Nanobody design against a ribose-phosphate pyrophosphokinase N-terminal domain

The target's only tryptophan sits on a strand beside a helical surface that runs from hydrophobic to charged. The target is a ribose-phosphate pyrophosphokinase N-terminal domain-containing protein from the FCB group, and the binder is a nanobody. Nothing was assayed: all structures and binding effects are model predictions.

Target sequence: MPELKLFAGRSNPRLAERIAKLVGQRLGECQIRNFSDGEIWVKYAENIRGSDVFIIQSTNPPADNLMELLIMVDAARRASARRVTAVIP

Starting nanobody: QVQLVESGGGVVQTGDSLMLSCTVSGHSISTAVAGWFRQTPRKQREFVAAIDSSGDIIIYGNSVKGRFTVSRDNAKNMVYLRMNSLKPEDTAVYFCAVAIPRSSTSLSYRAHIYWGQGTQVTVSS

Here is the predicted structure of the unmutated complex.
Amino acid sequence: MPELKLFAGRSNPRLAERIAKLVGQRLGECQIRNFSDGEIWVKYAENIRGSDVFIIQSTNPPADNLMELLIMVDAARRASARRVTAVIP
Amino acid sequence: QVQLVESGGGVVQTGDSLMLSCTVSGHSISTAVAGWFRQTPRKQREFVAAIDSSGDIIIYGNSVKGRFTVSRDNAKNMVYLRMNSLKPEDTAVYFCAVAIPRSSTSLSYRAHIYWGQGTQVTVSS
């Protein structure tokens, strides 16, 4: 059975922790940084290859929250996650 | 230089359809995630629709779900937004955005986000 991995973006960390507790999972380690010129950097600090990855991100304004979610999804796919699911509360 | 130019905006009536286009120059979008956003003068920019690089993952804002369709044509380097059943509350400046990867490894992913200048859509009652 593929391992379930749960991650959160930066939009609402308290809500993400509450969701993790309700489903009985810890949030995985993911580093997110903004750089100049509109760059965003995402690093999954855990091996997510072959895992079912869920990404929690509230997408309320500002628009950067949604762009961060999309980048996290794409980063997980490039890291060979088996499945990537966006959880938009 | 990467540039995004939206087109297809205009003034229409309630219930009409419009198609917005986003032409990207200076870089291929074949590896990019893309999205559409909209803004009115008194509000922050609102998410409308997004599509990943393969077209497999598509996300819509709740206010437009079922009425709007995002799509992409990687060969033409374009992103589209088909807007059906337009309402006065859809009146806004519509922006496209792409996140283009600059580097990626098995552990990290860096992307640069580019925004267009926007195109006005006005829906009359």
């Amino acid at each position: 059975m593929p391992e379930l991995k749960l991650f959160a973006g930066r939009s609402n960390p308290r809500l993400a922790e509450r969701i993790a507790k309700l489903v009985g999972q810890r949030l995985g380690e993911c580093q997110i940084r903004n750089f100049s010129d509109g760059e965003i950097w995402v690093k999954y600090a855990e091996n997510i290859r072959g895992s079912d990855v869920f990404i929690i991100q509230s997408t309320n304004p500002p628009a950067d929250n949604l762009m961060e979610l999309l980048i996290m999804v794409d980063a997980a796919r490039r890291a060979s996650a088996r499945r990537v699911t966006a959880v938009i509360p | 230089q990467v540039q995004l130019v939206e087109s297809g905006g205009g003034v229409v009536q309630t219930g009409d359809s419009l198609m917005l286009s986003c032409t990207v120059s200076g870089h291929s979008i074949s590896t990019a995630v893309a999205g559409w956003f909209r803004q009115t003068p008194r509000k922050q920019r609102e998410f409308v629709a997004a599509i990943d690089s393969s077209g497999d993952i598509i996300i819509y804002g709740n206010s437009v779900k079922g009425r709007f369709t995002v799509s992409r044509d990687n060969a033409k380097n374009m992103v589209y937004l088909r807007m059906n059943s337009l309402k006065p509350e859809d009146t806004a400046v519509y922006f496209c955005a792409v996140a283009i990867p600059r580097s990626s490894t098995s552990l990290s992913y860096r992307a640069h986000i580019y925004w267009g200048q926007g195109t006005q859509v006005t829906v009359s009652s």

Numbering is sequential along each chain. Mutations and bare position numbers refer to the binder, while three-letter residue names are the target's unless marked otherwise. Each design builds on, and is compared with, the best design so far.

1. With V33Y+S54L+A99S+Y109N, is the binder predicted to become less sticky toward the target? Result: Yes, far less sticky. Originally, the CDR3 tyrosine at 109 lies against Ile71, Asp74, Ala75 and Arg78, and positions 33 and 99 also touch that helix. Losing the ring may matter, but the model cannot place this variant reliably, so the cause is uncertain.

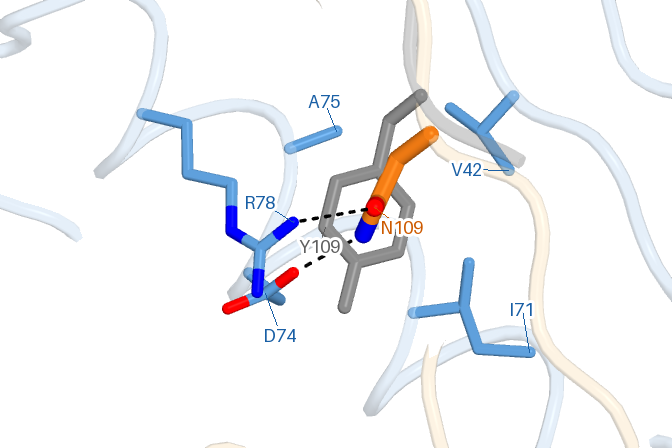
Y109N near target Val42, Ile71, Asp74 and Arg78, with the old side chain gray, the new one orange and target residues blue. Here and below, any dashes link polar atoms that lie close in one sampled model; only those that persist from model to model count as bonds in the text.

2. What is the predicted binding verdict on I59F+S106G+L107G+Y109P? Result: Unfavorable, with weaker binding. Positions 107 and 109 normally make backbone hydrogen bonds with Tyr44 and Val42. Proline lacks an amide hydrogen and glycines loosen a loop, which could disrupt this strand pairing, though no dependable pose emerges to confirm it.

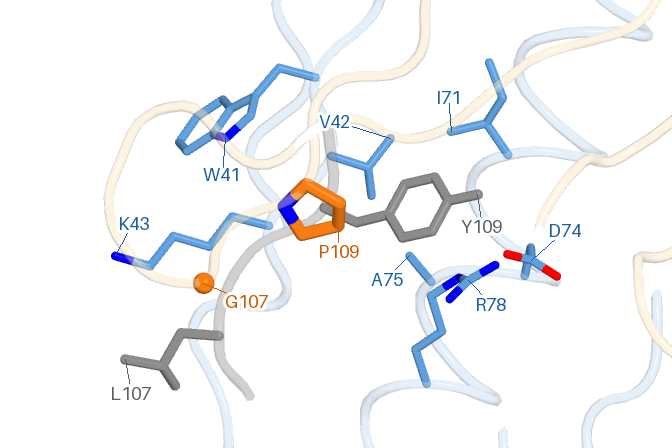
Y109P and L107G beside target Trp41, Val42 and Lys43.

3. Does V33L damage the modelled interface? Result: No, binding likely holds. The longer CDR1 side chain keeps Leu70 and Asp74 and reaches Ile71, while position 54 loses its hydrogen bond to Arg77. The changes may offset each other, and the starting design stays.

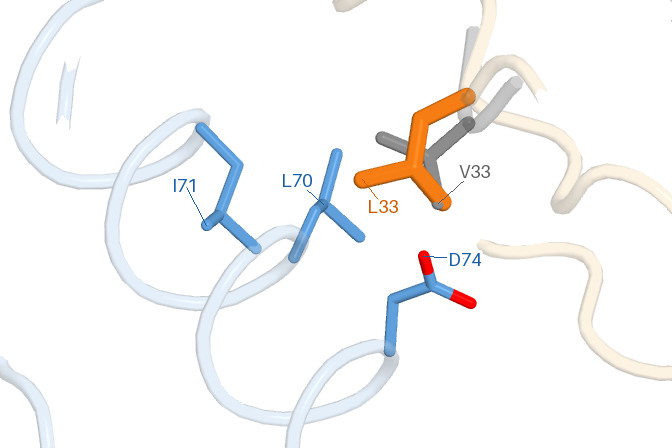
V33L with target Leu70, Ile71 and Asp74.

4. True or false: A34D+S53Q+I57V is predicted to bind less tightly than the best design so far. Result: False; binding is roughly equal. In CDR2, glutamine at 53 gains a hydrogen bond to Asp74, but the backbone at 31 loses one to Arg78. Positions 34 and 57 still only graze the target. None of these mutations is kept.

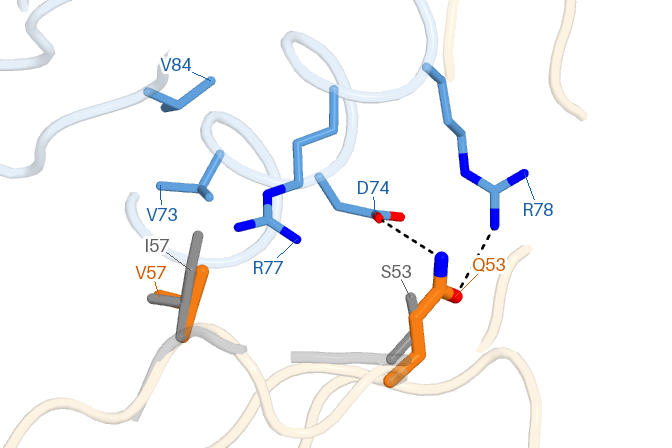
S53Q and I57V near target Val73, Asp74 and Arg77.

5. Would the model prefer D52L+S106D+I113V for engaging the target? Result: No; neither design binds better. Position 52 trades a salt bridge with Arg77 for hydrophobic contact with Val73. Valine at 113 keeps Met67 but loses Ile71 and the backbone bond to Gly38. The salt bridge seems replaceable in this combination, which is not carried forward.

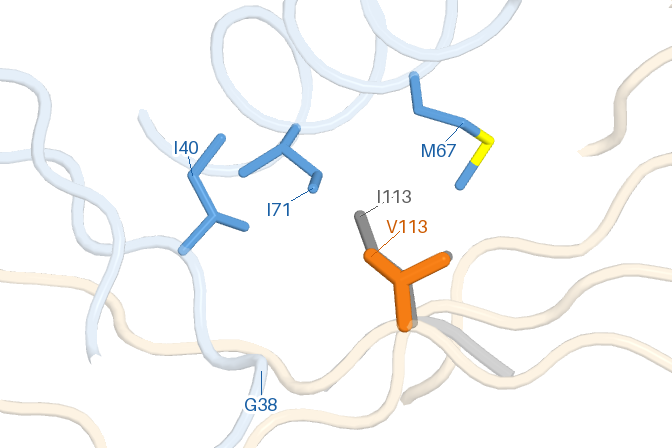
I113V with target Gly38, Met67 and Ile71.

6. Predicted verdict on A34Y+S53E+A97L+A111R? Result: Strongly detrimental. The alanine at 97 sits against Met67, and the one at 111 pairs its backbone with Ile40. All the replacements are larger and may crowd the interface or the nanobody itself, but without a trustworthy pose none can be singled out.

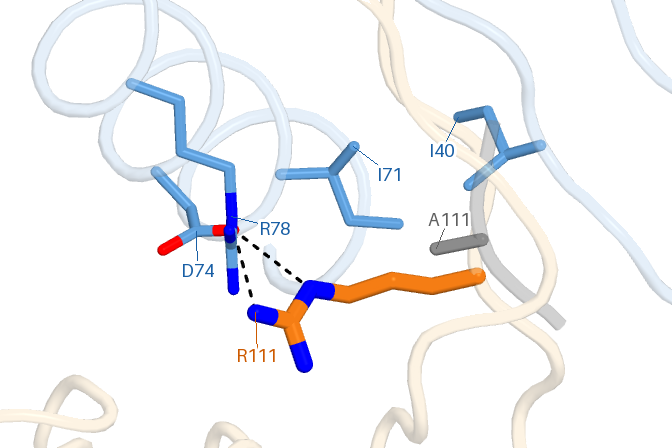
A111R near target Ile40, Ile71, Asp74 and Arg78.

7. With A111Y, is the binder expected to become less sticky? Result: No, it becomes much stickier, and this is now the best design so far. Alanine offers only its backbone bond to Ile40. Tyrosine keeps that bond, nestles against Ile40, Ile71, Asp74 and Ala75, and hydrogen-bonds to Asp74 and the Ala75 backbone. It takes over the Ile71 contact and Asp74 bond from position 109. The ring probably fills spare room between strand and helix, with polar partners waiting for its hydroxyl.

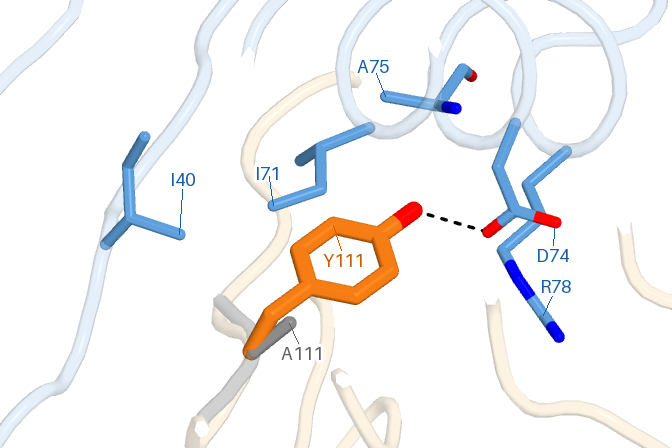
A111Y among target Ile40, Ile71, Asp74 and Ala75.

8. What is the computed binding verdict on S53V+Y109F+R110T? Result: Favorable, with stronger binding, and all three mutations are kept. Valine at 53 now rests on Asp74. Phenylalanine at 109 gives up hydrogen bonds to the Arg78 and Ala79 backbone but retains the ring's packing, suggesting the hydroxyl is dispensable. Threonine at 110 touches Glu39 without arginine's salt bridge. The credit cannot be divided among them.

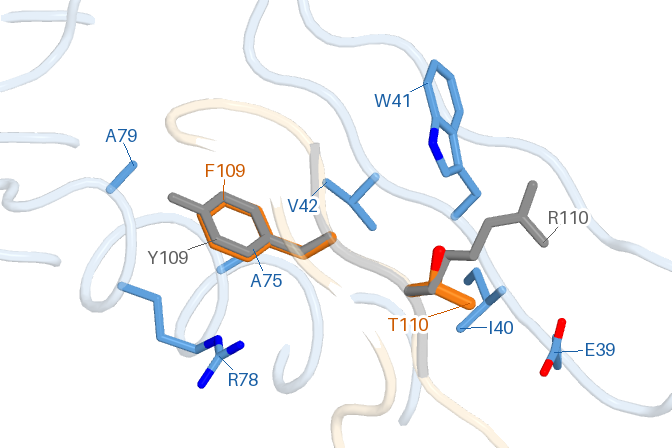
Y109F and R110T with target Glu39, Trp41, Ala75, Arg78 and Ala79.

9. Does I57G+T110A+Y111N damage the modelled interface? Result: Yes, binding likely suffers badly. Asparagine at 111 keeps the backbone bond and Ile71 but loses the hold on Asp74 and Ala75. Glycine at 57 abandons Leu70, Val73 and Ala86, while alanine at 110 still touches Glu39. Lost packing at 57 and 111 plausibly explains the drop.

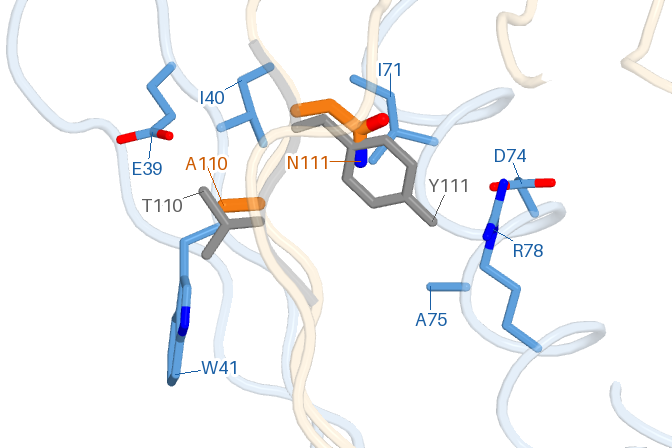
Y111N and T110A near target Glu39, Ile71, Asp74 and Ala75.

10. True or false: V33I+P101L+L107N+H112K is predicted to bind less tightly than the best design so far. Result: False; it binds more tightly and is carried forward. Isoleucine at 33 adds Ile71 to its contacts with Met67 and Leu70, and asparagine at 107 adds Lys43. Leucine at 101 stays on Arg78. Lysine at 112 keeps Glu39 but leaves Asp37 and Gly38. The extra packing may help, though no mutation is isolated.

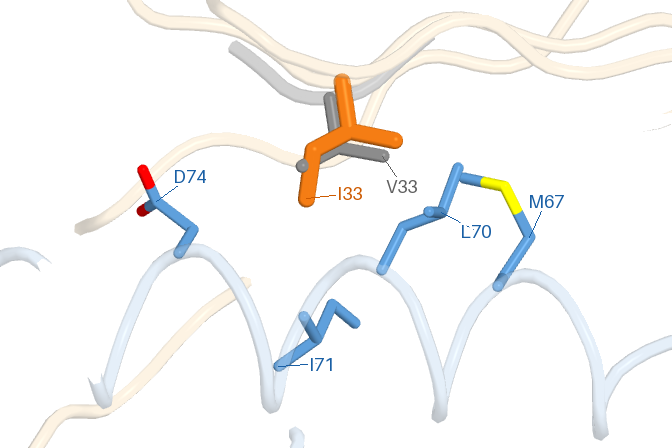
V33I with target Met67, Leu70 and Ile71.

11. Would the model prefer V53Y+S54T+Y111R for engaging the target? Result: No, the best design so far binds better. Arginine at 111 forms a salt bridge with Asp74, but it loses Ala75 and brings positive charge close to Arg78. Position 53 loosens on Asp74, and 54 drops its hydrogen bond to Arg77. The new ion pair apparently cannot repay these costs.

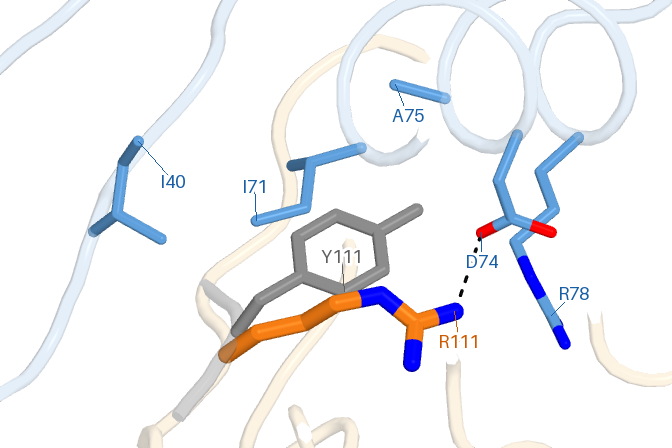
Y111R near target Asp74, Ala75 and Arg78.

12. Predicted verdict on K112Q? Result: Neutral, so lysine stays. Glutamine exchanges contact with Glu39 for a hydrogen bond to the Asp37 backbone. A positive charge seems unnecessary here, despite the acidic neighbors.

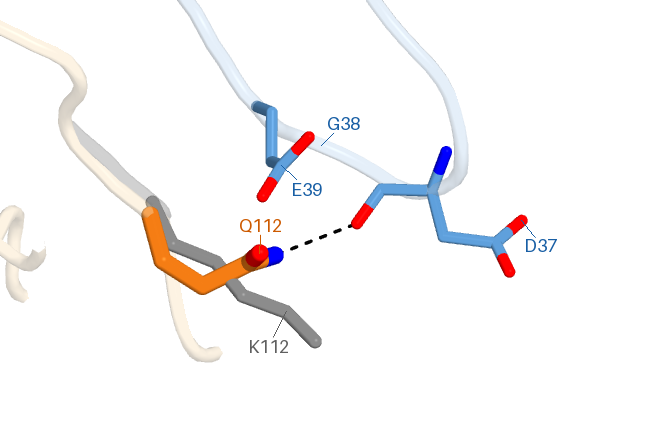
K112Q beside target Asp37, Gly38 and Glu39.

13. With T110I, is the binder expected to become less sticky? Result: No, it is about equally sticky, and threonine stays. Isoleucine extends from Glu39 to Phe35 and Trp41, while position 108 switches from packing against Trp41 to hydrogen bonding with it. Covering more of this face of the strand appears to earn little.

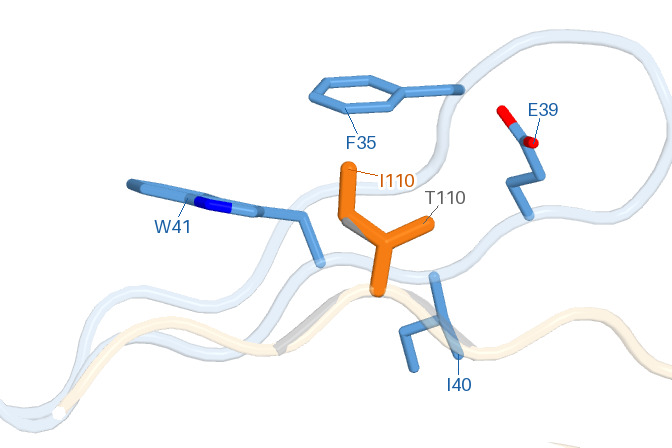
T110I with target Phe35, Glu39 and Trp41.

14. What is the predicted binding verdict on I57A+A99R+S108F+F109D? Result: Unfavorable, with much weaker binding. Salt bridges appear from 99 to Asp74 and from 109 to Arg78. However, 109 loses its packing on Ala75, Arg78 and Ala79, 57 loses Leu70 and Val73, and 33 leaves Met67 and Ile71. Phenylalanine at 108 finds no new partners. Charge pairs seem a poor substitute for the lost hydrophobic contact.

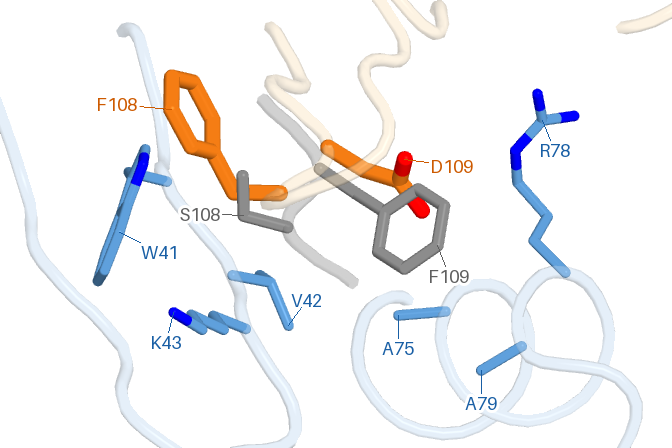
F109D and S108F near target Trp41, Lys43, Ala75 and Arg78.

15. Does I59A+S108Y+K112L damage the modelled interface? Result: Yes, binding likely suffers severely. Isoleucine at 59 covers Leu66, Leu70 and Ile88, a patch that alanine scarcely reaches. Tyrosine at 108 hydrogen-bonds to Lys43 but leaves Trp41, and leucine at 112 adds Gly38. Uncovering the hydrophobic patch is a plausible cause, though 108 may contribute.

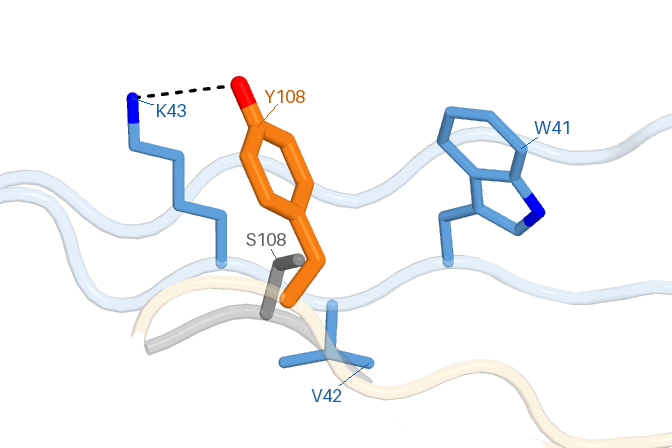
S108Y beside target Trp41, Val42 and Lys43.

16. True or false: D52S+I59M+Y111L is predicted to bind less tightly than the best design so far. Result: True, it binds less tightly. Leucine at 111 keeps Ile71 and the backbone bond but lacks tyrosine's hydrogen bonds to Asp74 and Ala75. Serine at 52 loses the Arg77 salt bridge, and methionine at 59 swaps Ile88 for Leu69. Hydrophobicity alone is probably insufficient at 111, although the other mutations may share the blame.

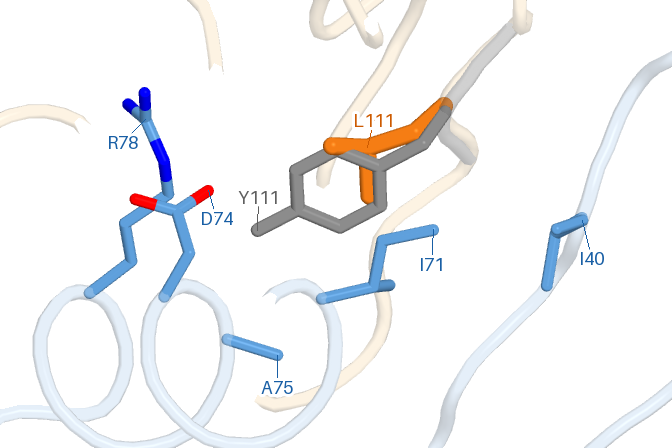
Y111L near target Ile40, Ile71, Asp74 and Ala75.

The overall best is design 10, which carries V33I+S53V+P101L+L107N+Y109F+R110T+A111Y+H112K. It has a confidently modelled interface and is predicted to bind far better than the start.

Final nanobody: QVQLVESGGGVVQTGDSLMLSCTVSGHSISTAIAGWFRQTPRKQREFVAAIDVSGDIIIYGNSVKGRFTVSRDNAKNMVYLRMNSLKPEDTAVYFCAVAILRSSTSNSFTYKIYWGQGTQVTVSS

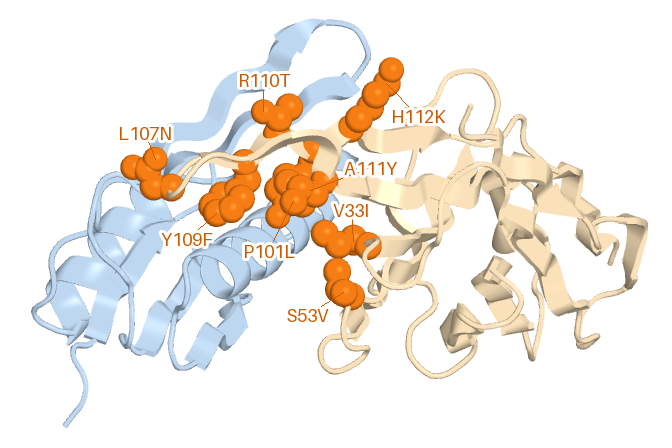
The final complex, with the target pale blue, the binder pale orange and side chains that differ from the start as orange spheres.

The predictions favor a CDR3 that pairs with the target's strand, with backbone bonds from 107, 109, 111 and 113 to Tyr44, Val42, Ile40 and Gly38. The clearest preference is tyrosine at 111, whose ring packs on Ile71 while its hydroxyl bonds to Asp74 and Ala75. Position 109 suits an aromatic ring against Ala75, Arg78 and Ala79. Isoleucines at 33, 57 and 59, helped by framework phenylalanines at 37 and 47, cover the hydrophobic surface around Leu66, Met67 and Leu70. Aspartate at 52 and serine at 54 meet Arg77, though these links seem less essential, and 110 and 112 tolerate varied side chains.

Judging from designs with several mutations at once, the predictions argue against shrinking 57 or 59, putting proline in the paired strand, placing a bulky ring at 108, or trading the rings at 109 and 111 for smaller or charged side chains.